Mutating a minibinder against a nucleoside 2-deoxyribosyltransferase

The starting design is a helical minibinder of 93 residues: GLSEAEVEATVDRFFDEVVRENPDSPLALLLRLAGRGVRGAPSPEEAEGYLRHYLRAMMDIFRRWLAERGIEPDPDEATRVFGARVLEEVRAQ

Its target is the nucleoside 2-deoxyribosyltransferase from Syntrophorhabdus: MTFDVCVSYTDCMPVSIYLAGPLFSLAERDFNERLARALGEAGYEVLLPQERCRNLGDRLRDIYHRCVADIERSDVVVAVFDGPDVDSGTAFEVGYARAQNKPVIGLRTDTRACQGDGPNAMLRFSVRYIDARDRDFADMTSMVVEEIGRSLAEGT

Nothing here is measured; the structures and all effects on binding are computed predictions.

The binder's third helix supplies most of the interface, reaching the target loop from Y9 to V15 and the stretch from G40 to Y44. Its second helix lies against target E41, S142, V145 and E146, and its fourth meets target S8 and Y9. Each mutant is made from, and compared with, the best design so far, called the reference.

Binder D60, in the third helix, rests against target P14 and G43. Does D60S favour binding or disfavour it? The prediction favours it by a wide margin, and this mutant becomes the reference. Serine keeps both contacts and adds a hydrogen bond to the G43 backbone, while binder L55 gains target C12 and binder A57 gains target Y44. Aspartate probably pays a price for burying its charge here, which a neutral hydrogen-bonding group avoids.

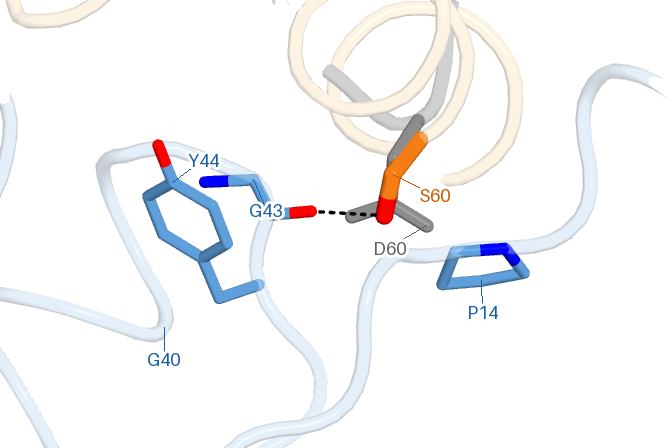
D60S beside target P14, G40, G43 and Y44, with the old side chain gray, the new one orange and target residues blue. In every panel, a dashed line is a polar contact in that particular model; only those that persist from model to model count as bonds in the text.

Binder A57, a turn away, touches target G43 and Y44. Does the A57L mutant bind more tightly or more loosely than the reference? Neither; it is predicted to bind about as well, so alanine stays. Leucine additionally reaches target V15, but contacts elsewhere both form and break, and the changes may cancel.

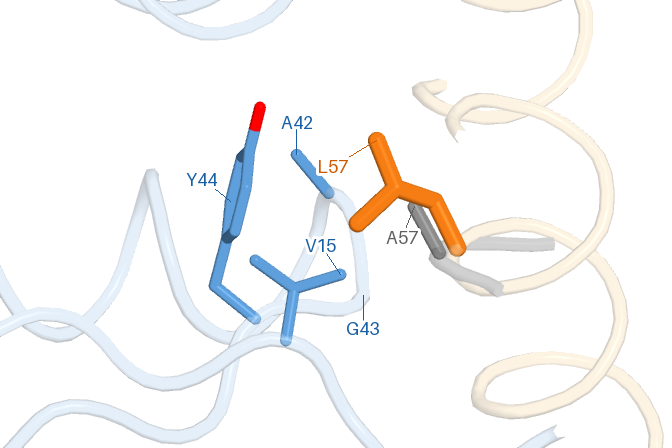
A57L with target V15, A42, G43 and Y44.

Binder L33, in the second helix, lies against target V145 and E146. Does L33V push affinity up or down? Down, in the prediction, and the mutation is dropped. Valine keeps E146 but loses V145, and several third-helix contacts rearrange. The shorter side chain probably covers this part of the target helix less well.

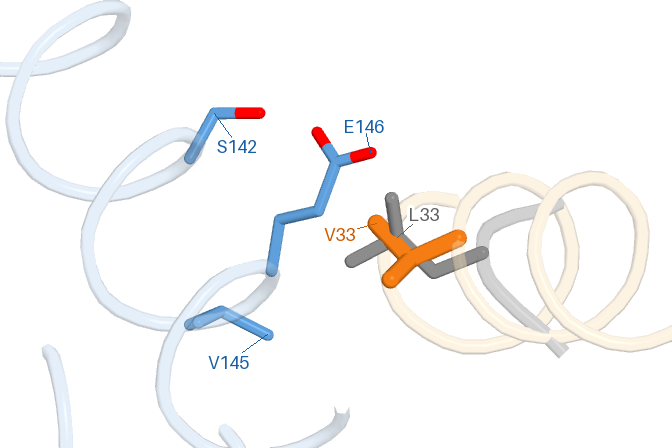
L33V with target S142, V145 and E146.

L33S puts a small polar residue in place of the same leucine over target V145 and E146. Does it leave the target bound more firmly? No, the modelled hold is far less firm, and leucine stays. Serine only grazes E146 and misses V145. Together with valine, this suggests that the cost grows as nonpolar bulk is removed.

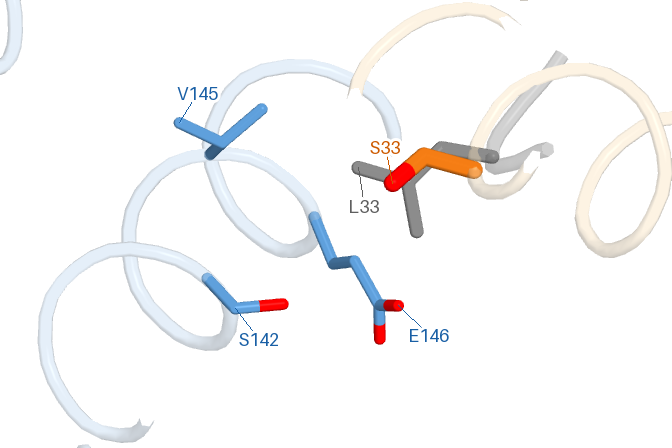
L33S with target S142, V145 and E146.

Binder P26, in the second helix, contacts target E41 and A42. Would P26L make the binder bind any differently? Yes, it is predicted to bind much more weakly, and proline is kept. Leucine touches the same pair, and the only loss is between binder A47 and target F3, so the contacts do not explain so large a drop.

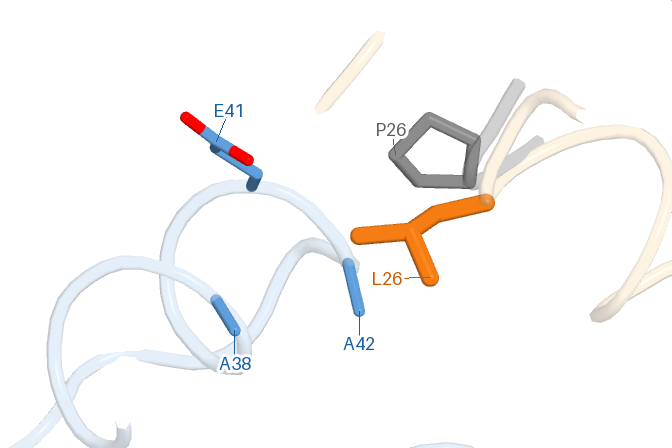
P26L with target A38, E41 and A42.

Binder R63, in the third helix, leans on target Y9 and hydrogen-bonds to the backbone of target C12. Is the R63G mutant predicted to bind more strongly? No, it appears weaker and is set aside. Glycine loses the hydrogen bond and scarcely reaches Y9, although binder L66 now touches that tyrosine. The likely cost is a lost anchor on the target loop, perhaps compounded by glycine's poor fit in helices.

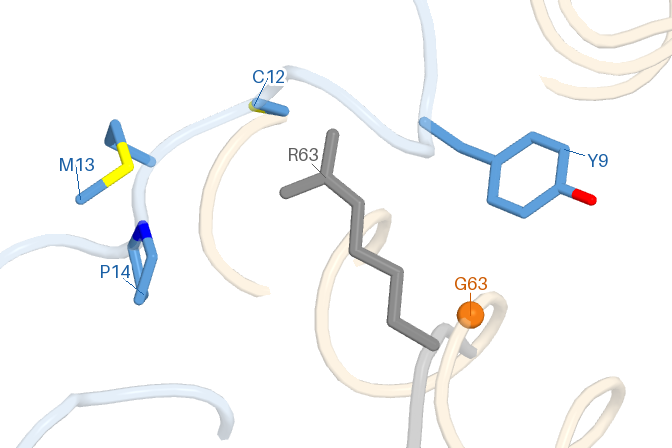
R63G with target Y9, C12, M13 and P14.

Binder E45, early in the third helix, just brushes target M1. Does E45K favour binding or disfavour it? Neither, the prediction suggests, and the reference stands. Lysine finds no lasting partner on the target, so this position is probably too peripheral for its charge to matter.

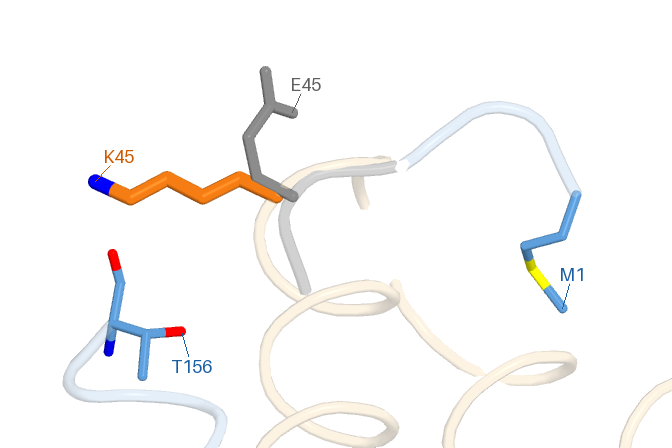
E45K with target M1 and T156.

Binder R36, in the second helix, forms a salt bridge with target E146. Is binding tighter or looser with R36L? It is computed to be about the same, and arginine remains. The bridge disappears, and leucine makes no stable contact in its place. An exposed ion pair often gains little over contact with water, which may be the case here.

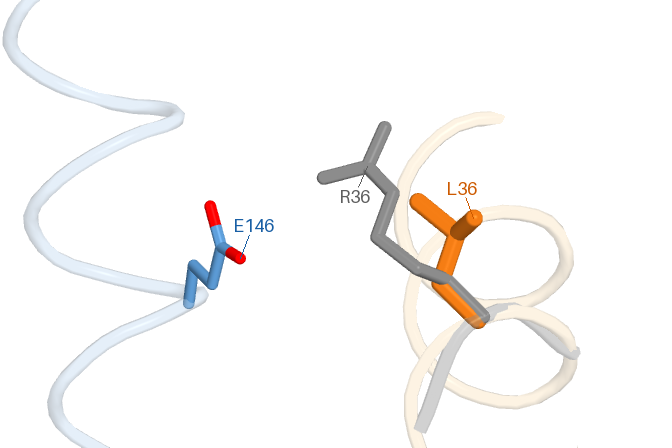
R36L with target E146.

Binder L87, in the fourth helix, has only glancing contact with target F3 and V5. Does L87I move affinity up or down? Predicted affinity moves in neither direction, so the mutation is not kept. Isoleucine settles against F3, and binder R52 gains target V5, but exchanging similar nonpolar groups here seems to add little.

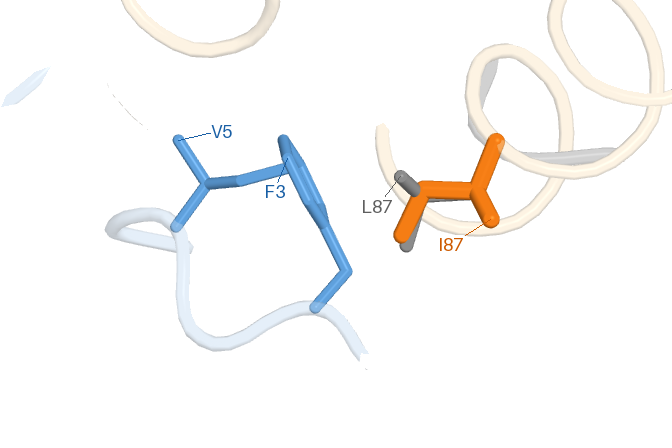
L87I with target F3 and V5.

L33Y places an aromatic ring where the binder's leucine meets target V145 and E146. Is the target held more firmly? No, far less firmly in the prediction, and the reference is unchanged. Tyrosine keeps both contacts and hydrogen-bonds to the side chain and backbone of target S142. However, binder P26, L29 and E46 lose their contacts with target A42, S142 and E154, respectively. The ring may wedge the surfaces apart at a cost its hydrogen bonds cannot repay.

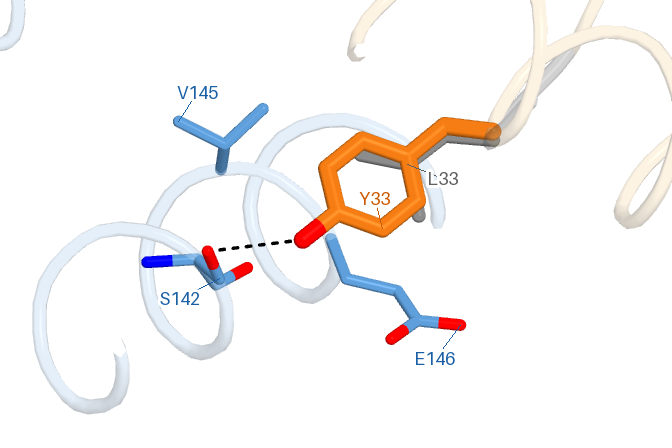
L33Y with target S142, V145 and E146.

P26W swaps the binder's proline beside target E41 and A42 for tryptophan. Would binding differ from that of the reference? Essentially no difference is predicted, and proline stays. Tryptophan keeps both partners and spreads onto target A38, T141 and V145, while binder L33 loses V145. Given the leucine result, replacing proline may carry a cost that the broader ring offsets.

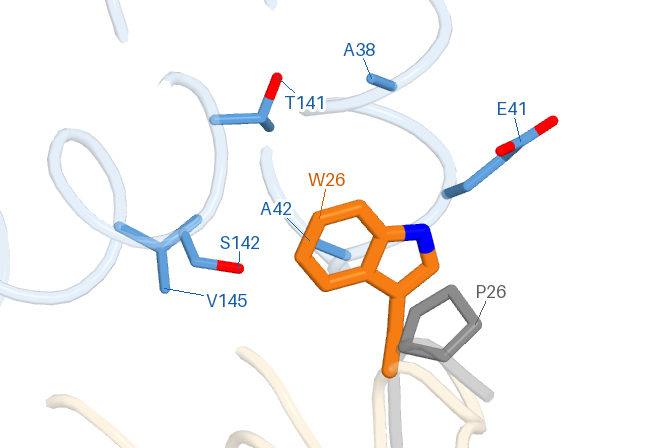
P26W with target A38, E41, A42, T141, S142 and V145.

Binder L55, in the third helix, sits against target V7 and C12. Is the L55Q mutant predicted to bind more strongly? Yes, it appears stronger, and D60S/L55Q becomes the reference. Glutamine keeps C12 and trades V7 for target C6, hydrogen-bonding to its backbone. Binder D76 and L87 also gain contact with target S8 and F3, respectively. The amide probably helps by satisfying a backbone group in the loop, which leucine cannot do.

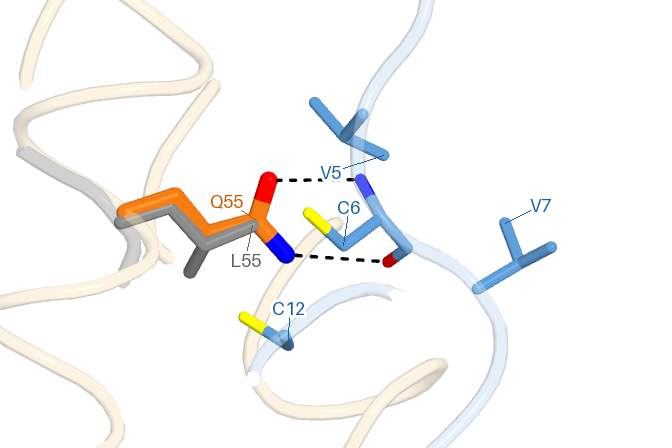
L55Q with target V5, C6, V7 and C12.

Binder V38, in the second helix, has no persistent contact with the target. Does V38W favour binding or disfavour it? It is predicted to disfavour binding, so valine is retained. Tryptophan reaches target F3, while binder T79 loses target C12. Making room for the ring may shift how the target loop lies on the binder.

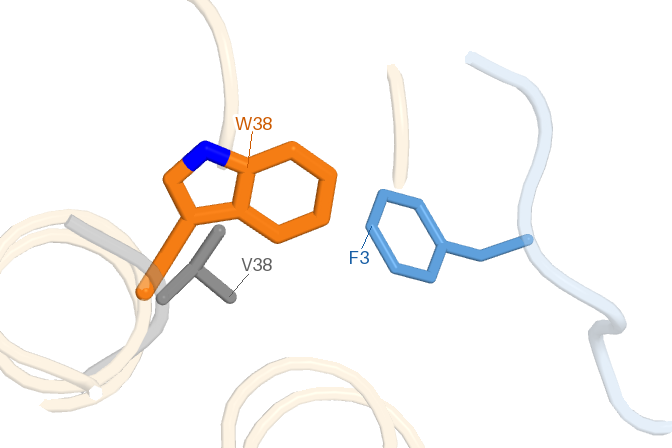
V38W with target F3.

Binder A84, in the fourth helix, also lacks a regular target partner. Does the A84E mutant bind more tightly or more loosely? Neither; it is expected to bind about as well and is not carried forward. Glutamate does not engage the target either, and its charge presumably stays in water.

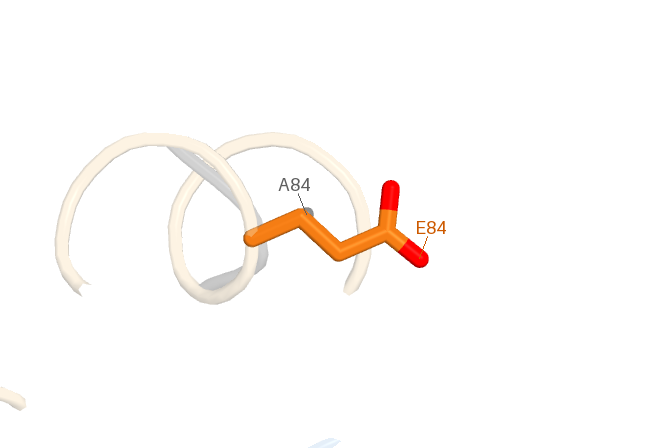
A84E, with no target residue near enough to be drawn.

Binder G35, in the second helix, makes no sustained contact with the target. Does G35A raise affinity or lower it? Computed affinity stays about level, and glycine remains. Alanine likewise stays clear of the target. Changes elsewhere, including a new salt bridge from binder R52 to target D4, apparently bring no net benefit.

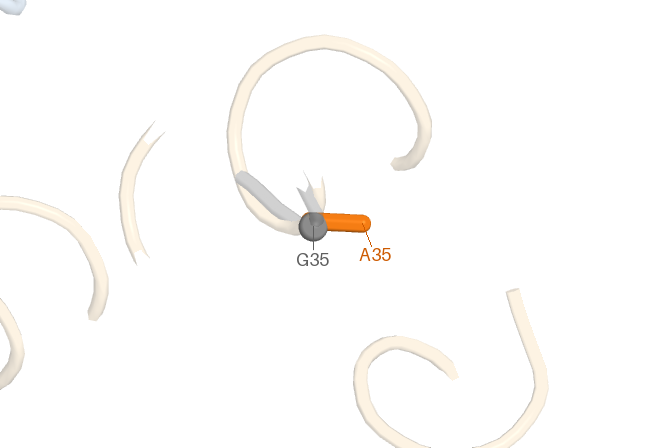
G35A, with no target residue near enough to be drawn.

Binder S60 touches target P14 and G43 and hydrogen-bonds to the G43 backbone. Does S60N leave the target bound more firmly? No, about as firmly in the prediction, so serine stays. Asparagine preserves both contacts and the hydrogen bond. Since it is close to aspartate in size, the original D60 was probably held back by its charge and its inability to donate a hydrogen bond rather than by its bulk.

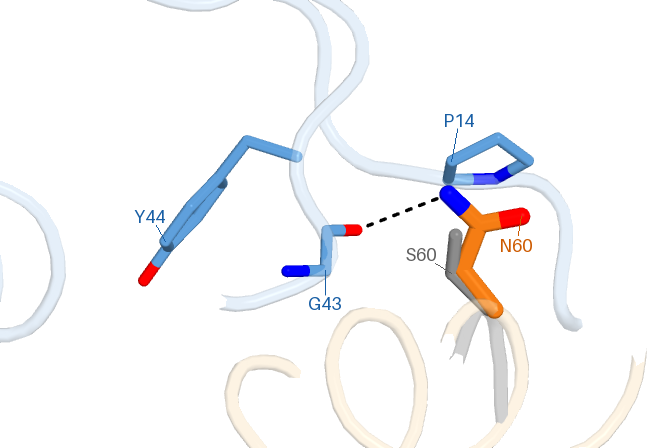
S60N with target P14, G43 and Y44.

The best design is D60S/L55Q, predicted to bind far better than the start, with a confidently modelled interface: GLSEAEVEATVDRFFDEVVRENPDSPLALLLRLAGRGVRGAPSPEEAEGYLRHYQRAMMSIFRRWLAERGIEPDPDEATRVFGARVLEEVRAQ

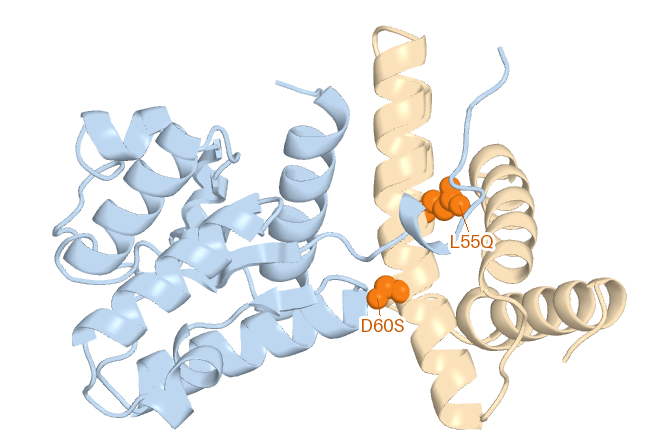
The final complex, with the target pale blue, the binder pale orange and the side chains that differ from the start as orange spheres.

The predictions favour a binder that offers hydrogen bonds to the backbone of this target's loops. That means neutral serine or asparagine at binder position 60 for target G43, glutamine at 55 for target C6, and arginine at 63 for target Y9 and C12. Binder H53 and R56 also sit centrally, engaging target Y44 and D75 respectively, though no mutant tests them. On the binder's second helix, the predictions favour a medium-sized nonpolar leucine at 33, against target V145 and E146, and proline at 26, where tryptophan is tolerated.

They disfavour aspartate at binder position 60, glycine at 63, leucine at 26, tryptophan at 38, and valine, serine or tyrosine at 33. The substitutions tried at 35, 36, 45, 57, 84 and 87 make little predicted difference, so an extra contact or salt bridge is not in itself a reason to expect tighter binding.